Our target was a DUF2059 domain-containing protein from Dyella.

Target sequence: MAVSKRVMGVGLCVALASGSAIAAPPSTEKVQQLIEMMGVPAQFTDMNNQMTSMMSLQFPCVDASYWQTYIDKNGQAQLVQAMIPAYQHHFSAEDVDGLIKFYKTPLGQRLVSQMPGTMTEAAQAVQQWGRQRTSEMFAELQKSGKLDAQGRCPASTSGGSTGSPGAPSGGGSPSQP

Starting minibinder: MSLREDLEEVLRRILEEMSRAIEEAARKLRERGIDPTRLVDALYQFKSQFGRGMRRIIFLAAL

Co-folded model of the target and the binder:
């Protein structure tokens, strides 16, 4: 019978071996290159500058140069190194090579340069919409009498304190110093 | 688990370590009779800014 010959030679060896071997993980060096090309180091620099300004205002007795060292070149490298395993888990070496090639193109360079500002503007627009919509909903509830003038449930119900969802979303920053 | 989720886990661990370091510093100052309130407030603002900046970076890196 020729059945065992077909099972052994054709279907299993080629399909199974190629599936696993082709998805080899990218090297650490290639992932680091990709992360750098995505403009991540410049984002760490900007973040460090913002934090330096904040700390210098609060502690004028400390030179700004001290705070500037929080994310220096070594710190940036350490943060990039911490990101690498996540890419190795999700991308093949071929994927990373393709992404690097894309980020070398003029369009890839424009994405890197323009996306941070685009995200900021889009986020501000969404936040503005959320504040406006929340204000409208609370005004409707107050006008209808479902909320009192302070935006609370009237004391005549045992819960009187159903703070409506959509309470202020401004900042979103935790106030836990 | 997605790329974003893995990067957010890295961030979560860093933020937890920052919180622990802030609270340890506050404890040491109190033991020395120094009111830590202003420093702790500033360090939590620093942590908040770091978290916000890192989430922006994670979004860009997950495109």
């Amino acid at each position: 019978m020729a059945v065992s010959k077909r099972v052994m030679g054709v279907g299993l060896c080629v399909a199974l071996a190629s599936g696993s071997a082709i998805a080899a993980p990218p090297s650490t060096e290639k992932v680091q290159q990709l992360i750098e090309m995505m403009g991540v180091p410049a984002q760490f620099t900007d973040m460090n500058n913002q934090m330096t300004s904040m700390m210098s205002l609060q502690f004028p007795c400390v030179d700004a140069s001290y705070w500037q060292t929080y994310i220096d070149k070594n710190g940036q490298a350490q943060l990039v190194q911490a990101m690498i395993p996540a890419y190795q888990h999700h991308f093949s070496a071929e994927d990373v090579d393709g992404l690097i090639k894309f980020y070398k193109t003029p369009l890839g360079q424009r994405l890197v340069s323009q996306m941070p500002g685009t995200m900021t503007e889009a986020a501000q627009a969404v936040q503005q919409w959320g504040r406006q919509r929340t204000s409208e909903m609370f005004a409707e509830l107050q006008k209808s009498g479902k909320l009192d003038a302070q935006g609370r449930c009237p004391a005549s119900t045992s819960g009187g304190s159903t703070g409506s969802p959509g309470a202020p979303s401004g900042g979103g920053s935790p106030s836990q110093p | 688990m997605s790329l974003r989720e893995d990067l957010e886990e890295v961030l979560r661990r860093i933020l937890e370590e920052m919180s622990r370091a802030i609270e340890e510093a506050a404890r040491k100052l109190r033991e020395r009779g120094i009111d830590p309130t202003r420093l702790v407030d500033a360090l939590y603002q620093f942590k908040s800014q770091f978290g916000r900046g890192m989430r922006r970076i994670i979004f860009l890196a997950a495109l």

Nothing here was measured: every structure and every effect on binding was predicted by a model.

We began with D6N and D41Y. The binder's Asp6, in the first helix, hydrogen-bonded to the target's His90, while its Asp41 had no steady partner. Had both changes been adopted, the prediction ran, the target would have been held far more weakly. The model could not place this variant reliably. Both changes removed a negative charge, but we could not divide the blame, and the starting design remained our template.

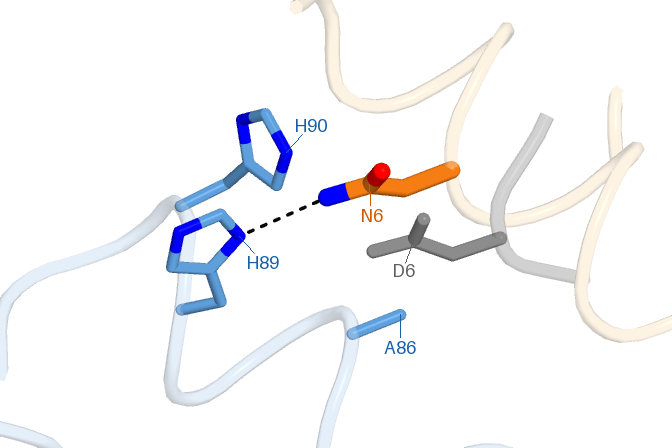
D6N near the target's Ala86, His89 and His90, with the old side chain gray, the new one orange and target residues blue. Here and below, any dashes link polar atoms that lie close in one sampled model; only those that persist from model to model count as bonds in the text.

Next came L43F, in the second helix, where the leucine only grazed the target's Met55. With it in place, the binder was predicted to outperform the template. The phenylalanine packed against the target's Met55 and Trp67, probably because the larger ring reached greasy surface that leucine could not. This became the template.

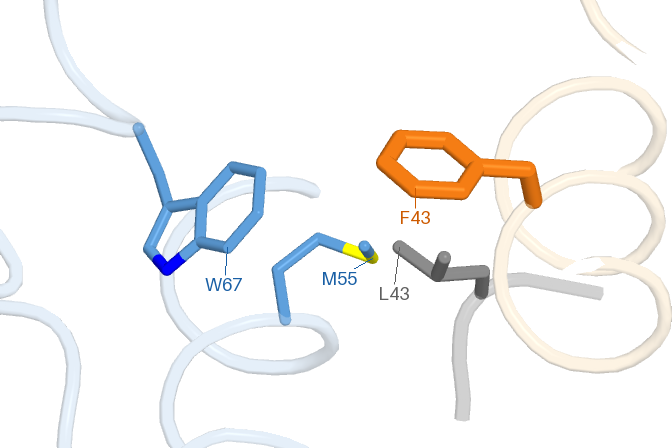
L43F beside the target's Met55 and Trp67.

We tried D6Y, replacing the aspartate that lay against the target's Ala86 and bonded to His90. Modelled binding dropped steeply, and we kept the template. No reliable pose emerged, but this change came alone, so a bulky, uncharged ring seemed a poor substitute for a carboxylate beside that histidine.

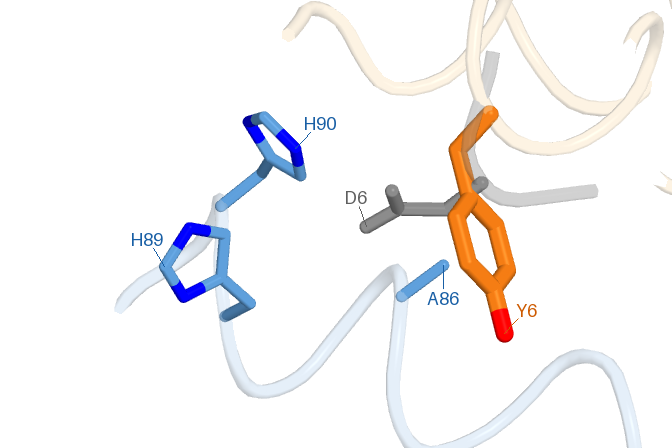
D6Y with the target's Ala86, His89 and His90.

Then came A61W, at an alanine whose backbone bonded to the target's Tyr87. Under this change the computed interface became weaker, and the template stood. Tryptophan reached the target's Met38 and Val40, but the backbone bond vanished, and the target's Tyr70 traded the binder's Phe50 for its Met18. The bulk may have nudged the helices out of position.

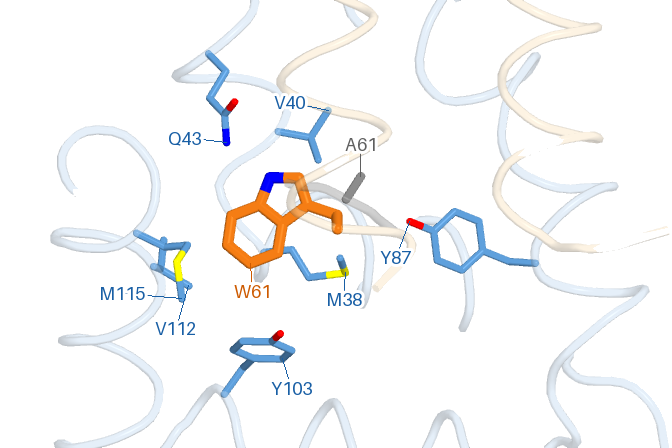
A61W among target residues including Met38, Val40 and Tyr87.

F46M changed a ring that rested on the target's Met51, Met54, Met55 and Tyr70. Were it adopted, the model said, the target would be held more tightly, so we carried it forward. Methionine kept all those partners except Met54. The binder's Phe50 moved from the target's Tyr70 to Leu79, and its Arg56 gained a bond to Gln43 and packing on Met119. A flexible side chain perhaps let the whole helix settle better.

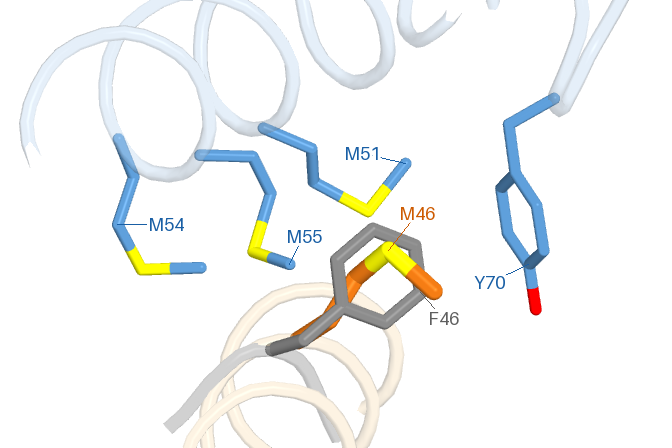
F46M against the target's Met51, Met54, Met55 and Tyr70.

M54I altered the binder's own Met54, which lay on the target's Phe44 and Met47. With isoleucine there, the variant fell far short of the template in prediction and was dropped. The local partners stayed, yet the binder's first helix lost packing on the target's Ala82, Ala86 and Tyr87. Isoleucine branches close to the backbone, and that stiffer shape may have disturbed how the helices sat together.

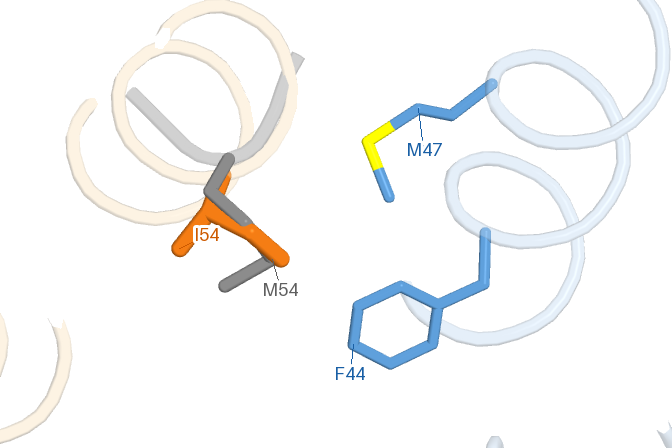
M54I with the target's Phe44 and Met47.

We tried I14F with L60Q. The binder's Ile14 brushed the target's Leu79, and its Leu60 packed against Gln43, Met115 and Met119. Predicted binding fell sharply, leaving the template unchanged. Phe14 found no steady partner. Gln60 bonded to the target's Gln43 and still touched both methionines, but the binder's Arg56 lost Gln43 and Pro116. Glutamine may have competed with that arginine, though neither change was tested alone.

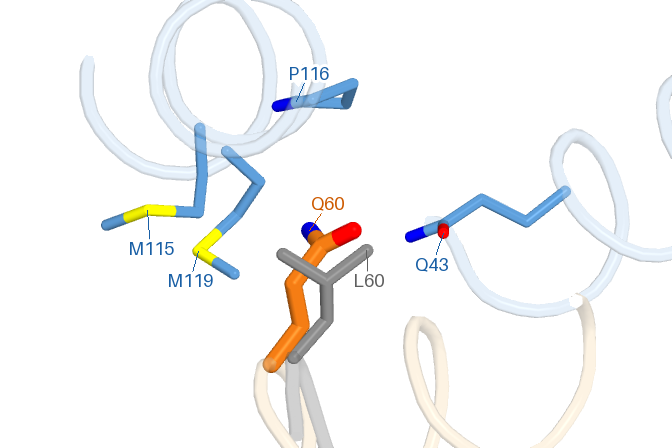
L60Q amid the target's Gln43, Met115, Pro116 and Met119.

Now to L7K and M18F. The binder's Leu7 sat on the target's Met83, Ala86 and Tyr87, and its Met18 just reached Tyr70. Under this pair the modelled interface became much weaker, and we set it aside. There was no trustworthy pose to inspect. Burying lysine's charge in a hydrophobic patch was a plausible cause, although the phenylalanine could have contributed.

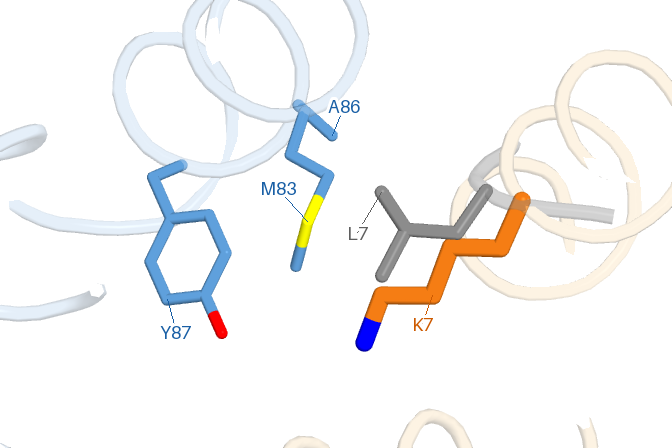
L7K facing the target's Met83, Ala86 and Tyr87.

I57V came with A61F. The binder's Ile57 touched the target's Val40, Gln43, Phe44 and Met47, and its Ala61 made the backbone bond to Tyr87. Had we adopted these, the target was expected to be held more weakly, so we did not. Valine lost Val40 and Met47. Phe61 kept the bond and added the target's Met38, Val40 and Gln43, while the binder's Arg56 left Pro116 and Met119. The added packing apparently did not repay the losses.

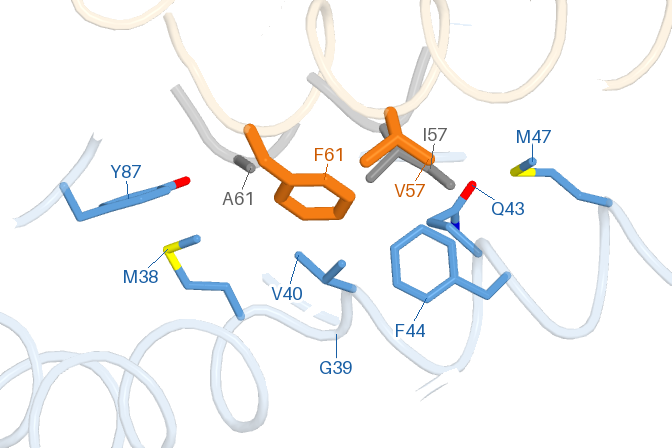
I57V and A61F near target residues including Met38, Val40, Gln43, Phe44 and Met47.

L3M and L63N changed opposite ends of the binder. Leu3 nestled against the target's Ala86, Tyr87, His90 and Phe91, and Leu63 against its Met115. With both in place, the variant was predicted to trail the template badly, and it went no further. Its pose was uncertain. Either a floppier side chain at position 3 or a polar one at 63 might have loosened a hydrophobic anchor.

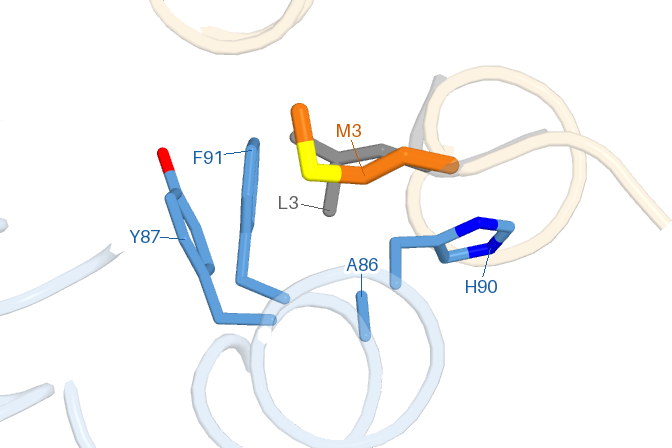
L3M beside the target's Ala86, Tyr87, His90 and Phe91.

We tried F43L with Q45R. The binder's Phe43 leaned on the target's Trp67, and its Gln45 lay on Met54 and bonded to Gln58. Computed binding dropped a long way, and the template stayed. Arginine preserved glutamine's contacts, but leucine had no steady partner, and packing on the target's Met51, Phe59 and Met119 was lost elsewhere. Given the earlier gain from L43F alone, the missing ring was the likelier cause.

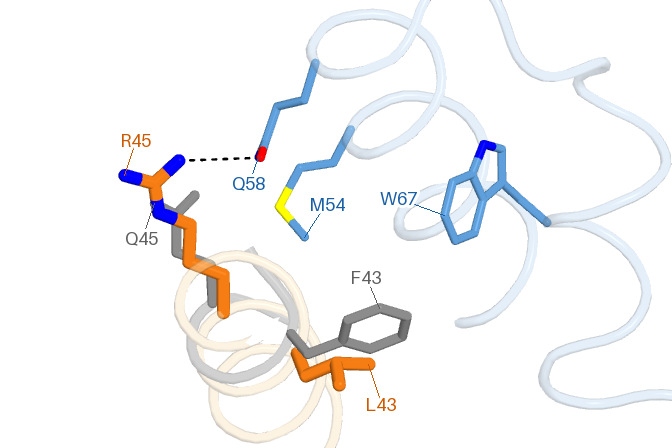
Q45R and F43L with the target's Met54, Gln58 and Trp67.

A42K replaced a small residue tucked against the target's Met55 and Phe59. Under this change the predicted interface became far weaker, so it was discarded. Lysine bonded to the target's Gln58 and still touched Phe59, but left Met55. The binder's Phe43 lost Trp67, and its Arg56 lost Gln43 and Met119. The long side chain probably prevented the helix from lying close.

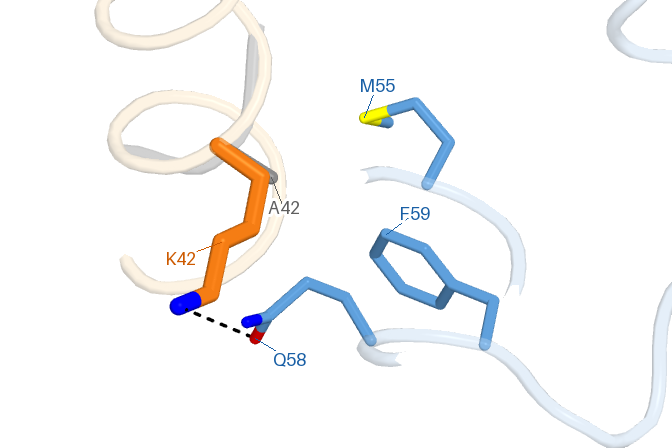
A42K near the target's Met55, Gln58 and Phe59.

Next were L3F and Q49I. The binder's Leu3 occupied the patch formed by the target's Ala86, Tyr87, His90 and Phe91, and its Gln49 touched the target's Met54. With the pair adopted, the model expected the target to be held more tightly, and we had a new template. Phe3 kept the same partners, while Ile49 added the target's Gln50 and Met51. A few contacts faded, including the backbone bond from the binder's Ser2 to His90. A ring among aromatics and a greasy side chain among methionines both made sense, but their shares were unknown.

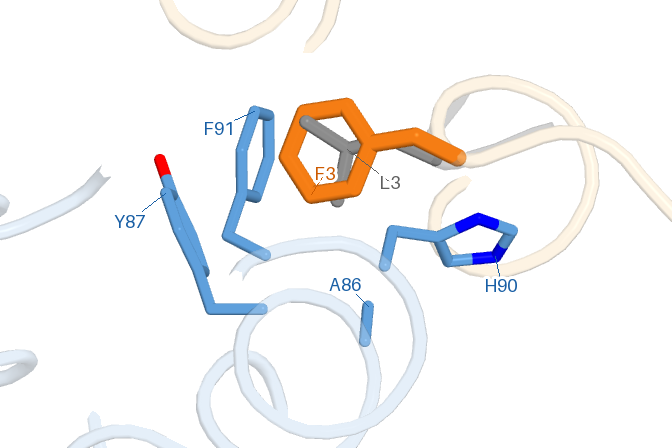
L3F against the target's Ala86, Tyr87, His90 and Phe91.

F3W and I49L revisited those positions, where phenylalanine covered the target's Ala86, Tyr87, His90 and Phe91, and isoleucine its Gln50, Met51 and Met54. With these in place, the binder was predicted to underperform the template by a wide margin, and we dropped them. Trp3 gained a backbone bond to His90 but lost Ala86, and Leu49 lost the target's Met54. The binder's Met54 also left Met47, despite small gains elsewhere. Shape seemed to matter beyond hydrophobicity, at one site or both.

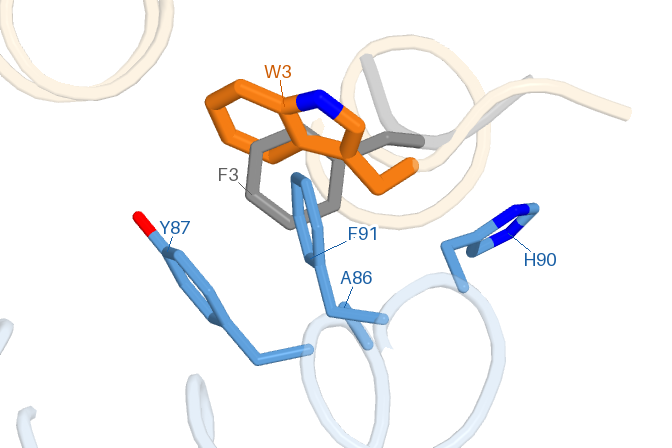
F3W with the target's Ala86, Tyr87, His90 and Phe91.

We tried D6E with R38H. The binder's Asp6 bonded to the target's His90, and its Arg38 skimmed the target's Phe59. Binding rose, according to the model, and this variant became the template. Glutamate bonded to both His89 and His90 and packed on Ala86 and His89, presumably thanks to its longer reach. His38 bonded to the backbone of the target's Gln58 and packed on Gln58 and Phe59. The binder's Met46, Phe50 and Arg56 also gained contacts. Either change could have driven the improvement.

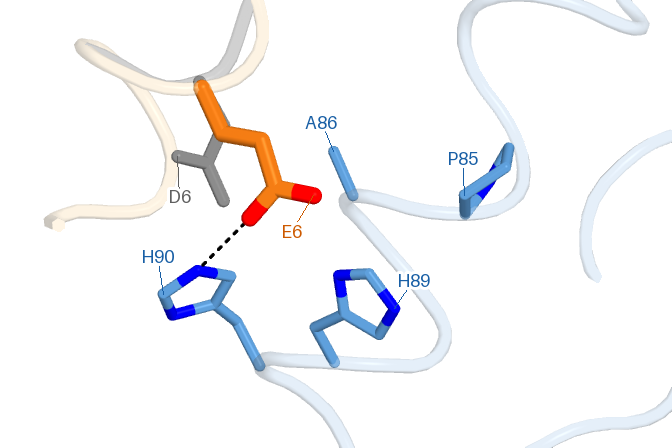
D6E near the target's Pro85, Ala86, His89 and His90.

Then came S2L with F43L. The binder's Ser2 hardly touched the target's His90, and its Phe43 now rested on Met55. Under these changes the computed interface became much weaker, and we kept the template. Leu2 remained marginal, and Leu43 again found nothing steady. The binder's His38 lost the target's Gln58, and its Leu39 lost Phe59, although its Phe50 regained Tyr70. This suggested that the ring helped seat that stretch of helix.

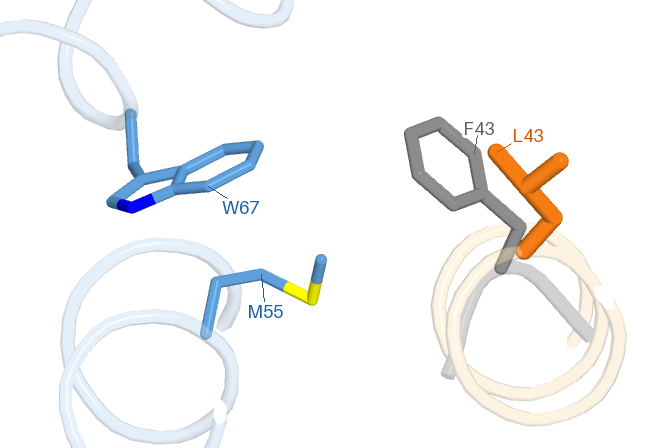
F43L beside the target's Met55 and Trp67.

S2N and A61R changed residues with only glancing contacts: the binder's Ser2 with the target's His90, and its Ala61 with Met38 and Tyr87. Had they been adopted, the predicted hold on the target would have been weaker, so the template stood. Asn2 added little. Arg61 bonded to the target's Gln43 and Met38 backbone and packed on Met38 and Val40. However, the binder's Arg56 lost Gln43, its Phe50 lost Met51, and its Ile57 lost Met83. Once more, bulk at position 61 seemed to gain contacts at its neighbors' expense.

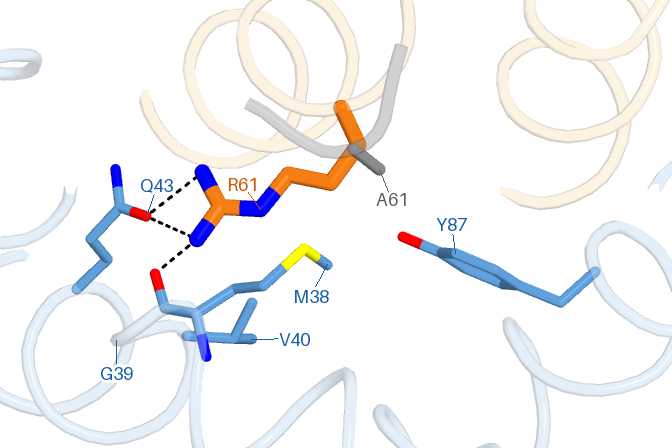
A61R among the target's Met38, Gly39, Val40, Gln43 and Tyr87.

We also examined E6L with L60H. The binder's Glu6 bonded to the target's His89 and His90, and its Leu60 packed on Gln43, Met115 and Met119. With both in place, the variant was predicted to fall far behind the template and was not kept. No dependable pose appeared. Losing the carboxylate or putting a polar ring among methionines could each have been responsible.

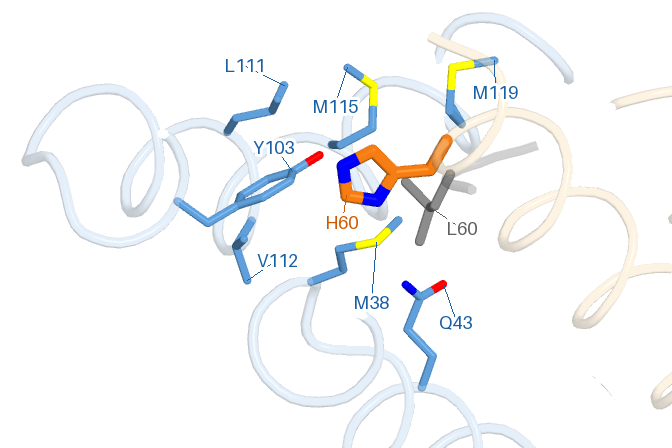
L60H surrounded by target residues including Gln43, Met115 and Met119.

The best design therefore carried L3F, D6E, R38H, L43F, F46M and Q49I. It had a confidently modelled interface and was predicted to bind far better than the start.

Final sequence: MSFREELEEVLRRILEEMSRAIEEAARKLRERGIDPTHLVDAFYQMKSIFGRGMRRIIFLAAL

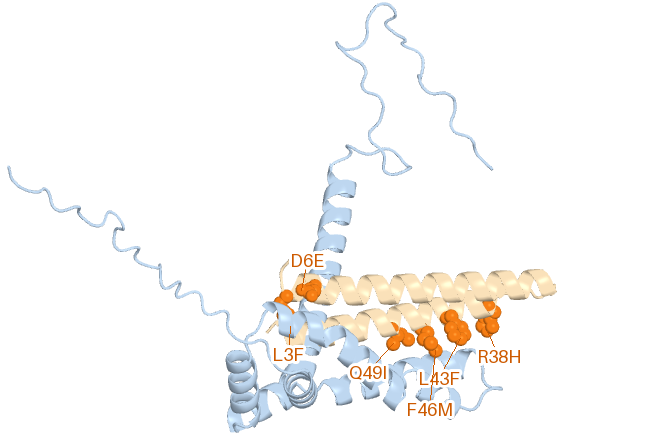
The final complex, with the target pale blue, the binder pale orange and side chains that differ from the start as orange spheres.

So what did this target want? The predictions favored a long hydrophobic face laid over its methionine-rich surface, with hydrogen bonds at the edges. On the binder's first helix, that meant phenylalanine at 3 against the target's Tyr87 and Phe91, leucine at 7 against Met83, and an acid at 6 for the histidines, with glutamate in the best design.

On the second helix, single changes supported a small residue at 42, an aromatic ring at 43 and flexible methionines at 46 and 54. Paired changes gave softer support for histidine at 38, isoleucines at 49 and 57, and leucines at 60 and 63. The binder's Phe50 and Arg56 were never changed, but the first supplied central packing and the second bonded to the target's Gln43 and Pro116 backbone.

The predictions argued against removing the acid at 6, enlarging 42 or 61, branching the side chain at 54 and, more tentatively, putting polar groups at 7, 60 or 63. A new local contact was often a poor bargain when established contacts elsewhere gave way.